A tryptophan on a surface loop is the most distinctive residue of this site on bacterial DNA-deoxyinosine glycosylase. The binder, a 70-residue minibinder, meets the site with two helices and an acidic N-terminal loop. All structures and binding effects here are computed predictions, however plausible, and none has been measured.

Target sequence: MNSCSKNPCPHIDQGILQSFDFSADRRSRILILGSMPGGESLKQRQYYAHHKNLFWHFMGIFFAAGWQLPYPKRLEKLRDSGVALWDAAQSCLREGSLDSNIKEAQPNDFSSLIETAPNIHTVFFNGRKAAELFRKLAAPEFPQIQRIEQITLPSTSPANASIPYDNKLSAWREVLKAAEKF

Starting binder: EDEDEDDDGGENDQINTPEARRFRRLMDRVFRALNGLMGVLPVDVFLAIYQFLYRVYAANYERQKRLLAQ

Here is the predicted structure of the unmutated complex.
């Protein structure tokens, strides 16, 4: 039954990981796109749930949509501010939480996102892996990519330890500028 | 003890000496405790403490990086 010699954690105990539905509506002007939710995020079923992830800290600074609000209100405030959220992967296999361990990723269907949110003009990738997965797996099925500006930001994950806080904040301010541009 | 590391950004450039791992676990508990105070603290105080703690966290990384370079 269990093939432990090839996989220290039993494969049958770890099934396919499923990401989240997008948060978006017709007011969305920008998209922030991750690769796949991390372990704490999957456990809580909340975007960027790890307490050391800078995402909600930055959303607090830029949009008053941060840790100070209950999670549903954070999403509502971001939507009110024209900010959509999703991940590049709909599902994958992964040991642990690290993006380097993502295997067999299946992309999300971005045509459905654009039907809901046709005015998105900029995509911000939260980290290089998100950009890589999107371009490899999702973008071939998303021909409108030529009309959407793509910007890769330093990851808000605590695993991205080498980039100083002020550099991450400075780069992430482009999200606020893009959201205010209309 | 061995909690999942959250990584949604691609590169993992964390330093993995025993001391660095102990510090990350301590900071995880500290940030979790701070987040438990969200409804108790004024929002501006919460944000200031969060920013301060993150700067402490980042400064420790730079010290550990320099130690490894020696």
């Amino acid at each position: 039954m269990n093939s432990c010699s090839k996989n220290p954690c039993p494969h049958i105990d770890q099934g396919i990981l499923q990401s989240f539905d997008f948060s978006a509506d017709r007011r969305s002007r920008i998209l922030i796109l991750g690769s796949m939710p991390g372990g704490e995020s999957l456990k809580q079923r909340q975007y960027y749930a790890h307490h050391k992830n800078l995402f909600w800290h930055f959303m607090g600074i830029f949009f008053a949509a941060g840790w100070q609000l209950p999670y549903p209100k954070r999403l509502e405030k971001l939507r009110d501010s024209g900010v959509a959220l999703w991940d590049a992967a709909q599902s994958c296999l992964r040991e642990g939480s690290l993006d380097s361990n993502i295997k067999e990723a299946q992309p999300n269907d971005f045509s459905s996102l654009i039907e809901t949110a046709p005015n998105i003009h900029t995509v911000f990738f939260n980290g290089r892996k998100a950009a890589e997965l999107f371009r490899k797996l999702a973008a071939p099925e998303f021909p409108q990519i030529q009309r959407i500006e793509q910007i890769t930001l330093p990851s808000t994950s605590p695993a991205n330890a080498s980039i100083p806080y002020d550099n991450k904040l400075s780069a992430w301010r482009e999200v606020l500028k893009a959201a205010e541009k209309f | 003890e061995d909690e999942d590391e959250d990584d949604d950004g691609g590169e993992n450039d964390q330093i993995n000496t025993p001391e660095a791992r102990r510090f990350r676990r301590l900071m995880d508990r500290v940030f979790r405790a701070l987040n438990g105070l969200m409804g108790v603290l004024p929002v501006d105080v919460f944000l200031a403490i969060y920013q301060f703690l993150y700067r402490v966290y980042a400064a420790n990384y730079e010290r550990q990086k320099r130690l490894l370079a020696q």

At the start, the binder's helix 1 lies against target His51, Lys52, Trp67 and Gln68. Helix 2 also touches Trp67 and extends past target His57 to Tyr165, while the acidic loop reaches the target loops around Leu98 and Ala159. Each variant is made from the best design so far, called the parent, and compared with it. An edit is carried forward only if it improves on the parent.

D28N brings a predicted decline from the parent. Binder Asp28, on helix 1, only grazes target His50 and Lys52, yet the asparagine variant cannot be placed reliably on the target. The two side chains are similar in size, which suggests that the negative charge near Lys52 matters.

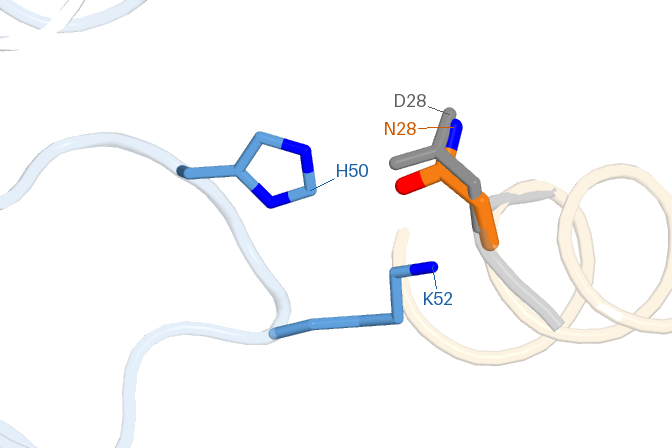
D28N is overlaid on the parent's pose, with the old side chain gray, the new one orange, and target His50 and Lys52 blue. Only one of the repeated predictions is pictured each time, with dashes for its possible hydrogen bonds; the description keeps to bonds found in a majority of the models.

With Y54V, modelled binding worsens. Binder Tyr54, on helix 2, rests against target Leu54 and Tyr165. The variant has no dependable pose to inspect, but a short, branched valine probably cannot cover the same surface as the ring, and it is also less suited to a helix.

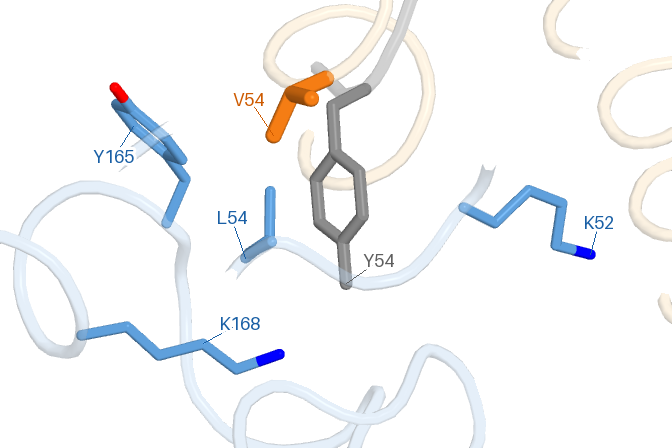
Y54V is shown with target Lys52, Leu54, Tyr165 and Lys168.

N35E is predicted to leave complex formation about unchanged. Binder Asn35, on helix 1, hydrogen-bonds to target His51, and glutamate keeps the contact without the bond. Changes elsewhere, including a new salt bridge from binder Asp28 to target Lys52, may offset the loss.

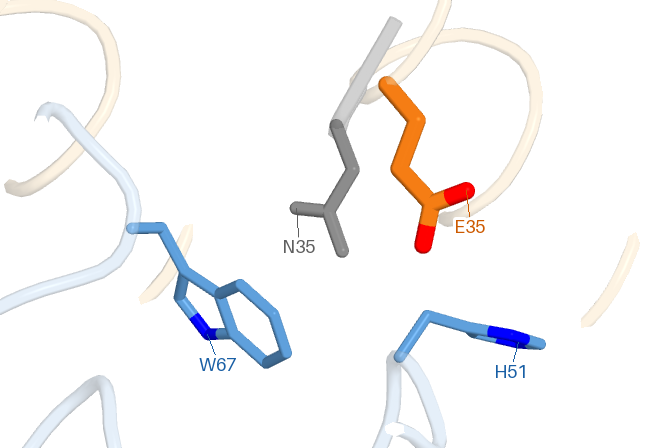
N35E is shown beside target His51 and Trp67.

In the modelled complex, D28W is an affinity-reducing edit. The aspartate's light contact with target His50 and Lys52 gives way to an uncertain binding pose. Bulk may contribute, but tryptophan and the much smaller asparagine both remove the charge, which is the simpler explanation.

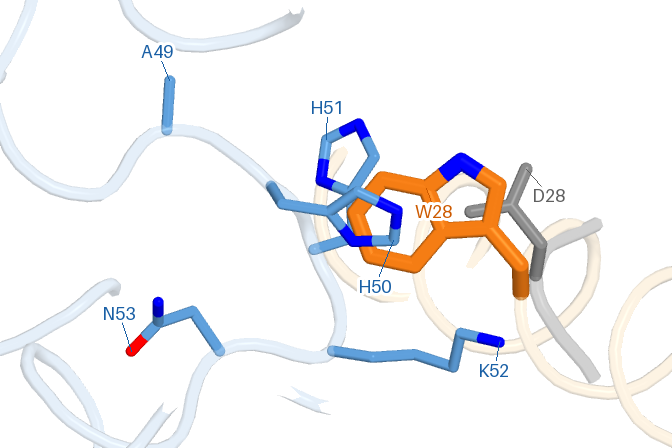
D28W is overlaid on the parent's pose, near target Ala49, His50, His51, Lys52 and Asn53.

M38A is a large predicted improvement, and this variant becomes the parent. On helix 1, alanine sits against target Trp67 and Gln68, as methionine does. Binder Asn35 now also reaches Trp67 and binder Asp28 forms a salt bridge with target Lys52, although binder Tyr50 loses its hydrogen bond to Trp67. The smaller side chain plausibly lets the helix settle more snugly against the tryptophan.

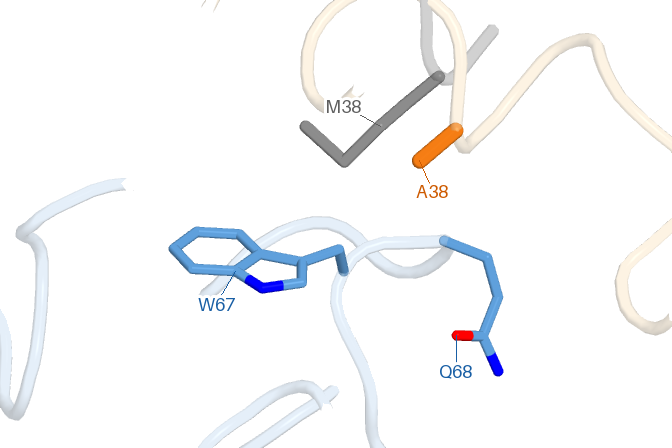
M38A is shown with target Trp67 and Gln68.

Predicted engagement of the target wanes sharply with A38L. Leucine still touches target Trp67 and Gln68, but binder Asn35 loses its contact with Trp67. Both leucine and methionine fare far worse than alanine, so the limit here appears to be space, and extra hydrophobic surface does not make up for crowding.

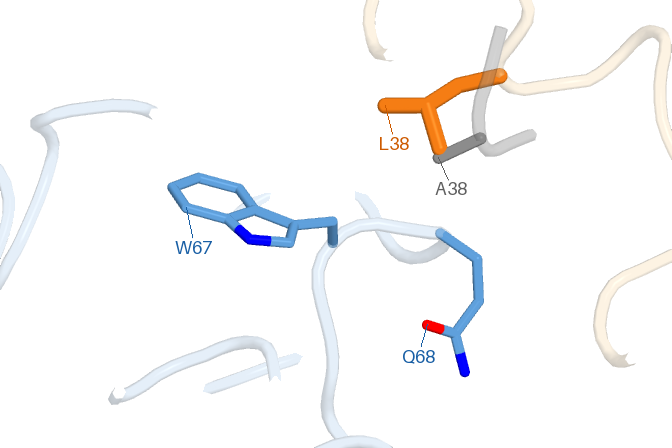
A38L is shown with target Trp67 and Gln68.

D8E makes no real departure from the parent in computed affinity. Binder Asp8, in the acidic loop, has no consistent partner in the parent, and glutamate only brushes target Asp99, Ser155 and Ser157. Lengthening the side chain while keeping its charge seems to add little.

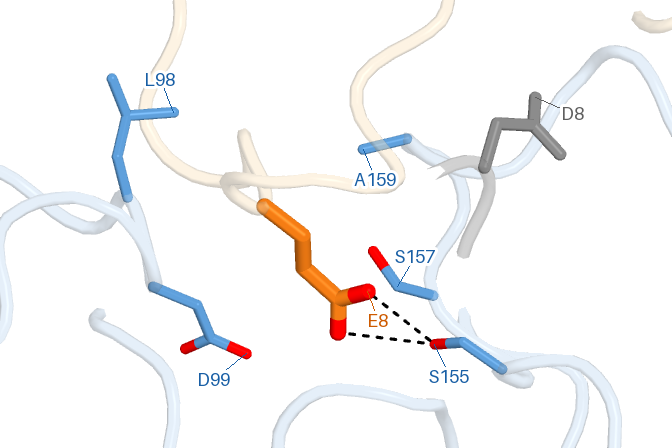
D8E is shown near target Leu98, Asp99, Ser155, Ser157 and Ala159, with the parent overlaid on the variant's pose.

With Q14I, predicted binding holds. Either side chain at this loop position leans on target Ala159. The pose moves and binder Asp6 gains a backbone hydrogen bond to target Ser157, but the more hydrophobic contact brings no evident advantage.

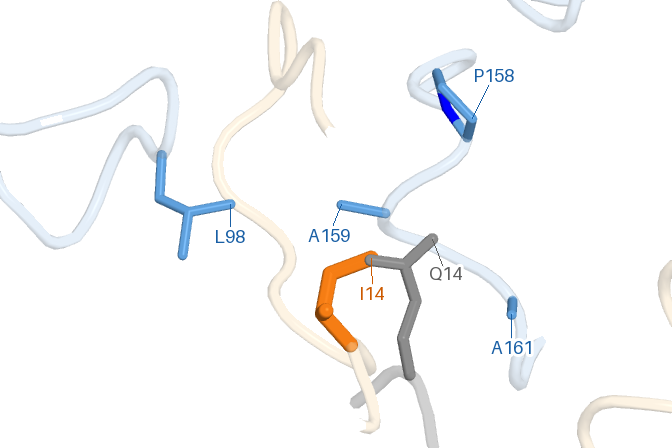
Q14I is shown among target Leu98, Pro158, Ala159 and Ala161.

Q51A is predicted to favor complex formation, and it joins M38A in the parent. Binder Gln51, on helix 2, hydrogen-bonds to target Tyr165, whereas alanine simply rests against it. The binder repositions, bringing its Leu47 onto target His57 and its Tyr57 onto target Pro158. The packing that a small residue permits may be worth more than the lost hydrogen bond.

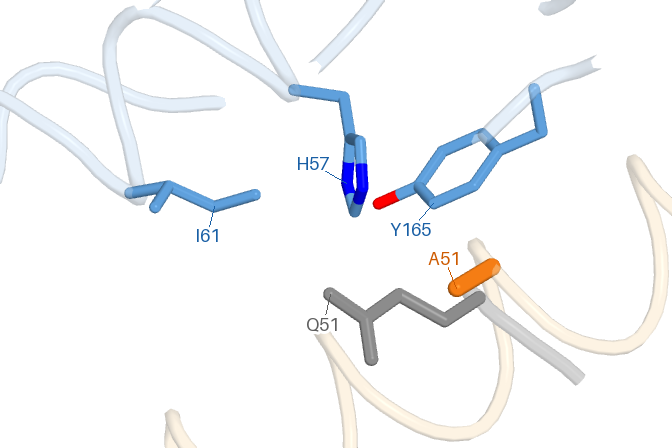
Q51A is shown with target His57, Ile61 and Tyr165.

For the bound complex, F46W is computed to reduce affinity. Both rings at this helix 2 position contact target Trp67. With tryptophan, however, binder Tyr50 loses its contact with Trp67 and its hydrogen bond to the target Asn53 backbone, and binder Asn35 loses its bond to the target His51 backbone. The larger ring seems to disturb its neighbors, despite new hydrogen bonds from the acidic loop.

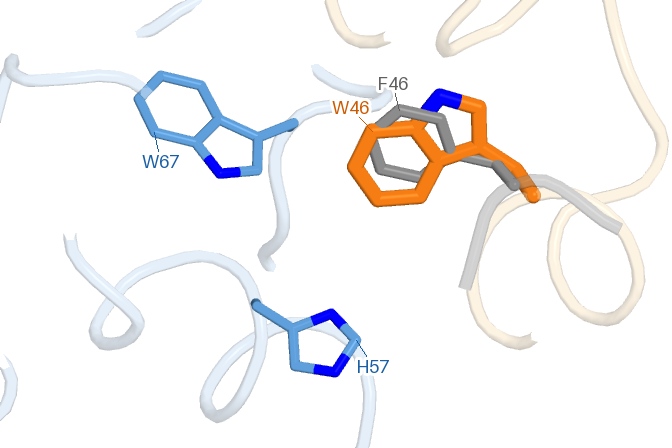
F46W is shown beside target His57 and Trp67.

R32Q is a large predicted regression from the parent. Binder Arg32, on helix 1, lies against target His51, and with glutamine no trustworthy pose emerges. Arginine's reach, charge or flat guanidinium group may be needed, though this contact alone does not explain the size of the drop.

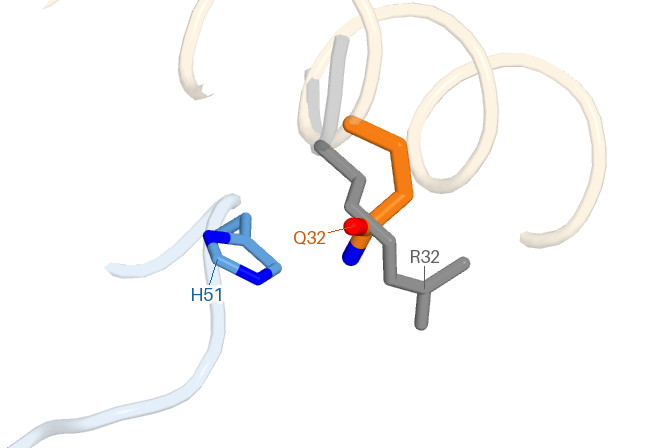
R32Q is overlaid on the parent's pose, next to target His51.

Modelled engagement of the target stays much the same with Y50D. Binder Tyr50, on helix 2, hydrogen-bonds to the backbone of target His51 and Asn53 and touches His57 and Trp67. Aspartate keeps only His57, now with a hydrogen bond. The pose changes, and a new salt bridge from binder Glu11 to target Arg128, along with backbone bonds from the acidic loop, may balance the losses.

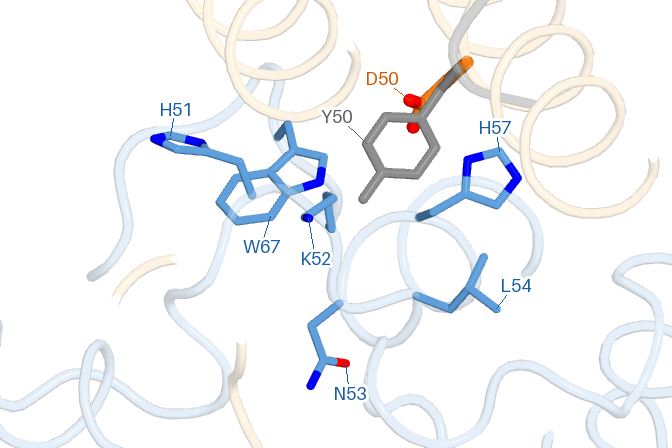
Y50D is shown with target His51, Lys52, Asn53, Leu54, His57 and Trp67.

Y50S improves on the parent in predicted affinity and is carried forward with M38A+Q51A. Serine trades the tyrosine's contacts for a hydrogen bond to target His57. In the altered pose, binder Glu11 pairs with target Arg128, binder Asp13 bonds backbone to backbone with target Ala159, and binder Asp28 presses against target Lys52. Aspartate makes a similar trade without a net gain, so serine may benefit from bonding to His57 without bringing a charge into the interface.

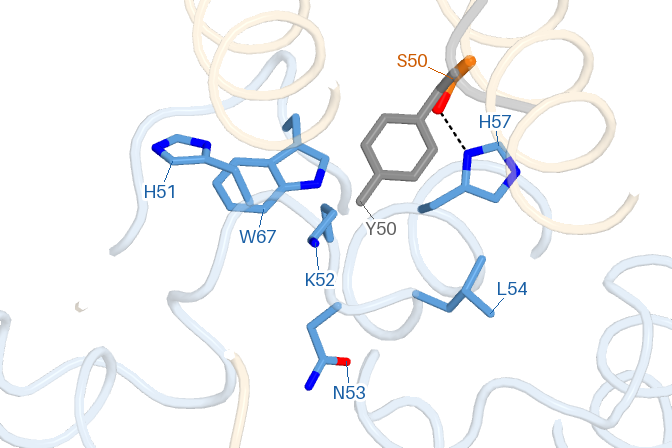
Y50S is shown with target His51, Lys52, Asn53, Leu54, His57 and Trp67.

With Y54D, computed binding worsens. In this parent, binder Tyr54 hydrogen-bonds to the backbone of target Lys52 and Asn53 and nestles among Lys52, Leu54, His57 and Tyr165. Aspartate retains only the Leu54 and Tyr165 contacts, probably because it is too short to span the site.

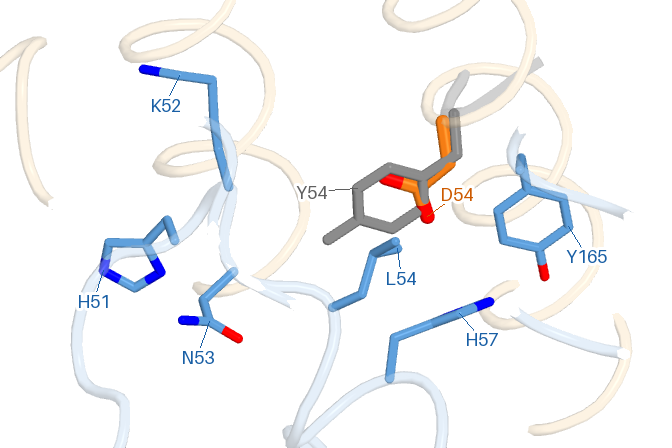
Y54D is shown among target His51, Lys52, Asn53, Leu54, His57 and Tyr165.

G9D is expected to leave complex formation essentially unaffected. Binder Gly9 skims target Lys129 and Ser155, and aspartate finds no lasting partner. As the pose adjusts, binder Glu11 gains contacts with target Gly127 and Arg128 while binder Asp28 loses its packing against target Lys52, apparently an even exchange.

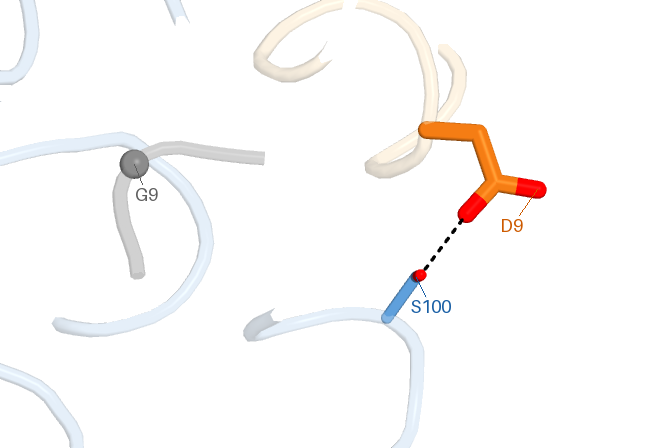
G9D is shown near target Ser100, with the parent overlaid on the variant's pose.

In the modelled complex, V43P is roughly affinity-neutral. Binder Val43 touches target Gln68, while proline makes no consistent contact, and binder Ser50 loses its hydrogen bond to target His57. That bond may therefore be only part of serine's advantage. Proline is probably tolerated because it falls at the start of helix 2, where its missing backbone NH costs little.

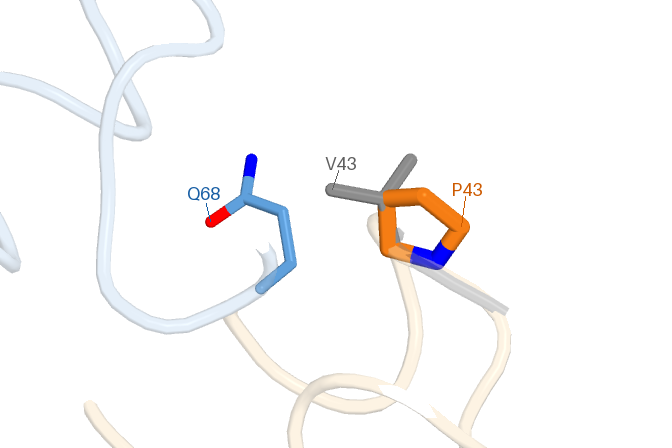
V43P is shown beside target Gln68.

D4Y amounts to no clear change in predicted binding. Binder Asp4 contacts target His50 and Pro158 and forms a salt bridge with Lys52, whereas tyrosine only just reaches His50. The contacts do not explain why these losses cost so little.

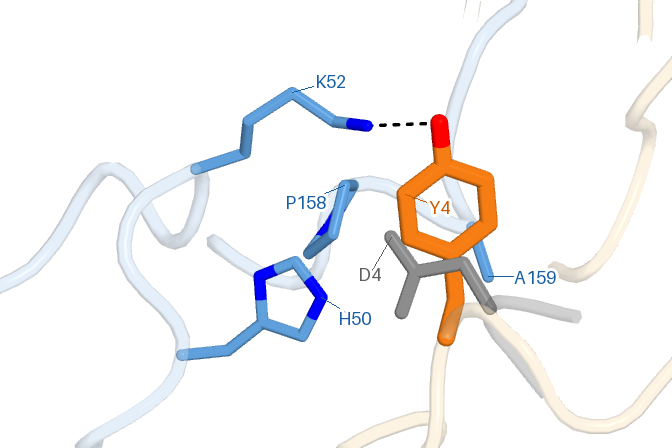
D4Y is shown with target His50, Lys52, Pro158 and Ala159.

Predicted engagement of the target weakens with Y54E. Like aspartate, glutamate keeps target Leu54 and Tyr165 but gives up the tyrosine's backbone hydrogen bonds and its packing against Lys52 and His57. Binder Phe31 and Asn35 also lose contacts with target His51. A longer acid seems no substitute for the ring and its hydroxyl.

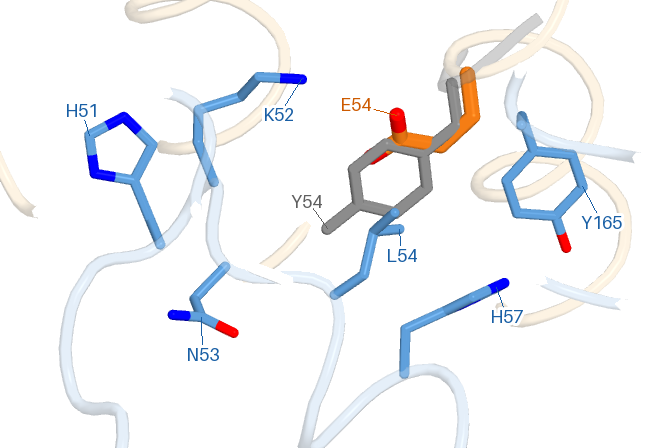
Y54E is shown among target His51, Lys52, Asn53, Leu54, His57 and Tyr165.

The best design overall is M38A+Q51A+Y50S. It is predicted to bind far better than the starting binder, and its interface is modelled with confidence.

Final binder: EDEDEDDDGGENDQINTPEARRFRRLMDRVFRALNGLAGVLPVDVFLAISAFLYRVYAANYERQKRLLAQ

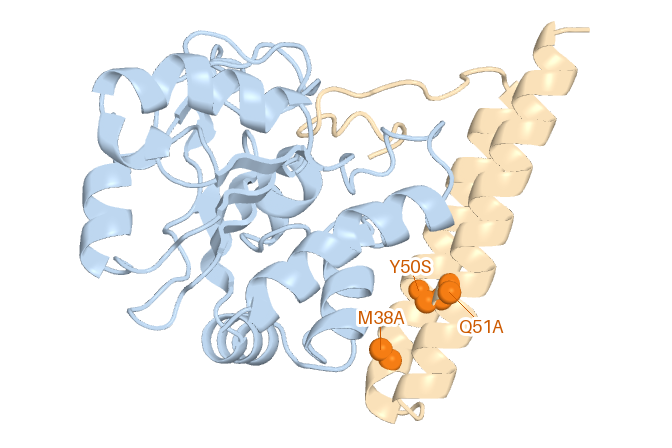
The whole final complex is shown with the target pale blue, the binder pale orange, and the side chains that differ from the start as orange spheres.

For this target, the predictions favor a binder that combines a few large side chains with small ones where space appears tight. On helix 2, they favor Tyr54, whose ring lies among target Leu54, His57 and Tyr165 while its hydroxyl reaches the backbone of Lys52 and Asn53. On helix 1, they favor Arg32 against target His51 and the negative charge of Asp28 beside target Lys52. The preferred small residues are alanine at binder position 38 facing target Trp67 and Gln68, alanine at 51 facing Tyr165, and uncharged serine at 50 facing His57.

In the acidic loop, binder Glu11 pairs with target Arg128 and binder Asp13 bonds to target Ala159, Ala161 and Ser162, although no variant tests either directly. The edits tried at binder positions 4, 8, 9, 14, 35 and 43 make little predicted difference. The predictions argue against bulk at binder position 38, enlarging Phe46 to tryptophan, neutralizing Asp28, exchanging Arg32 for glutamine, and replacing Tyr54 with a small or acidic side chain.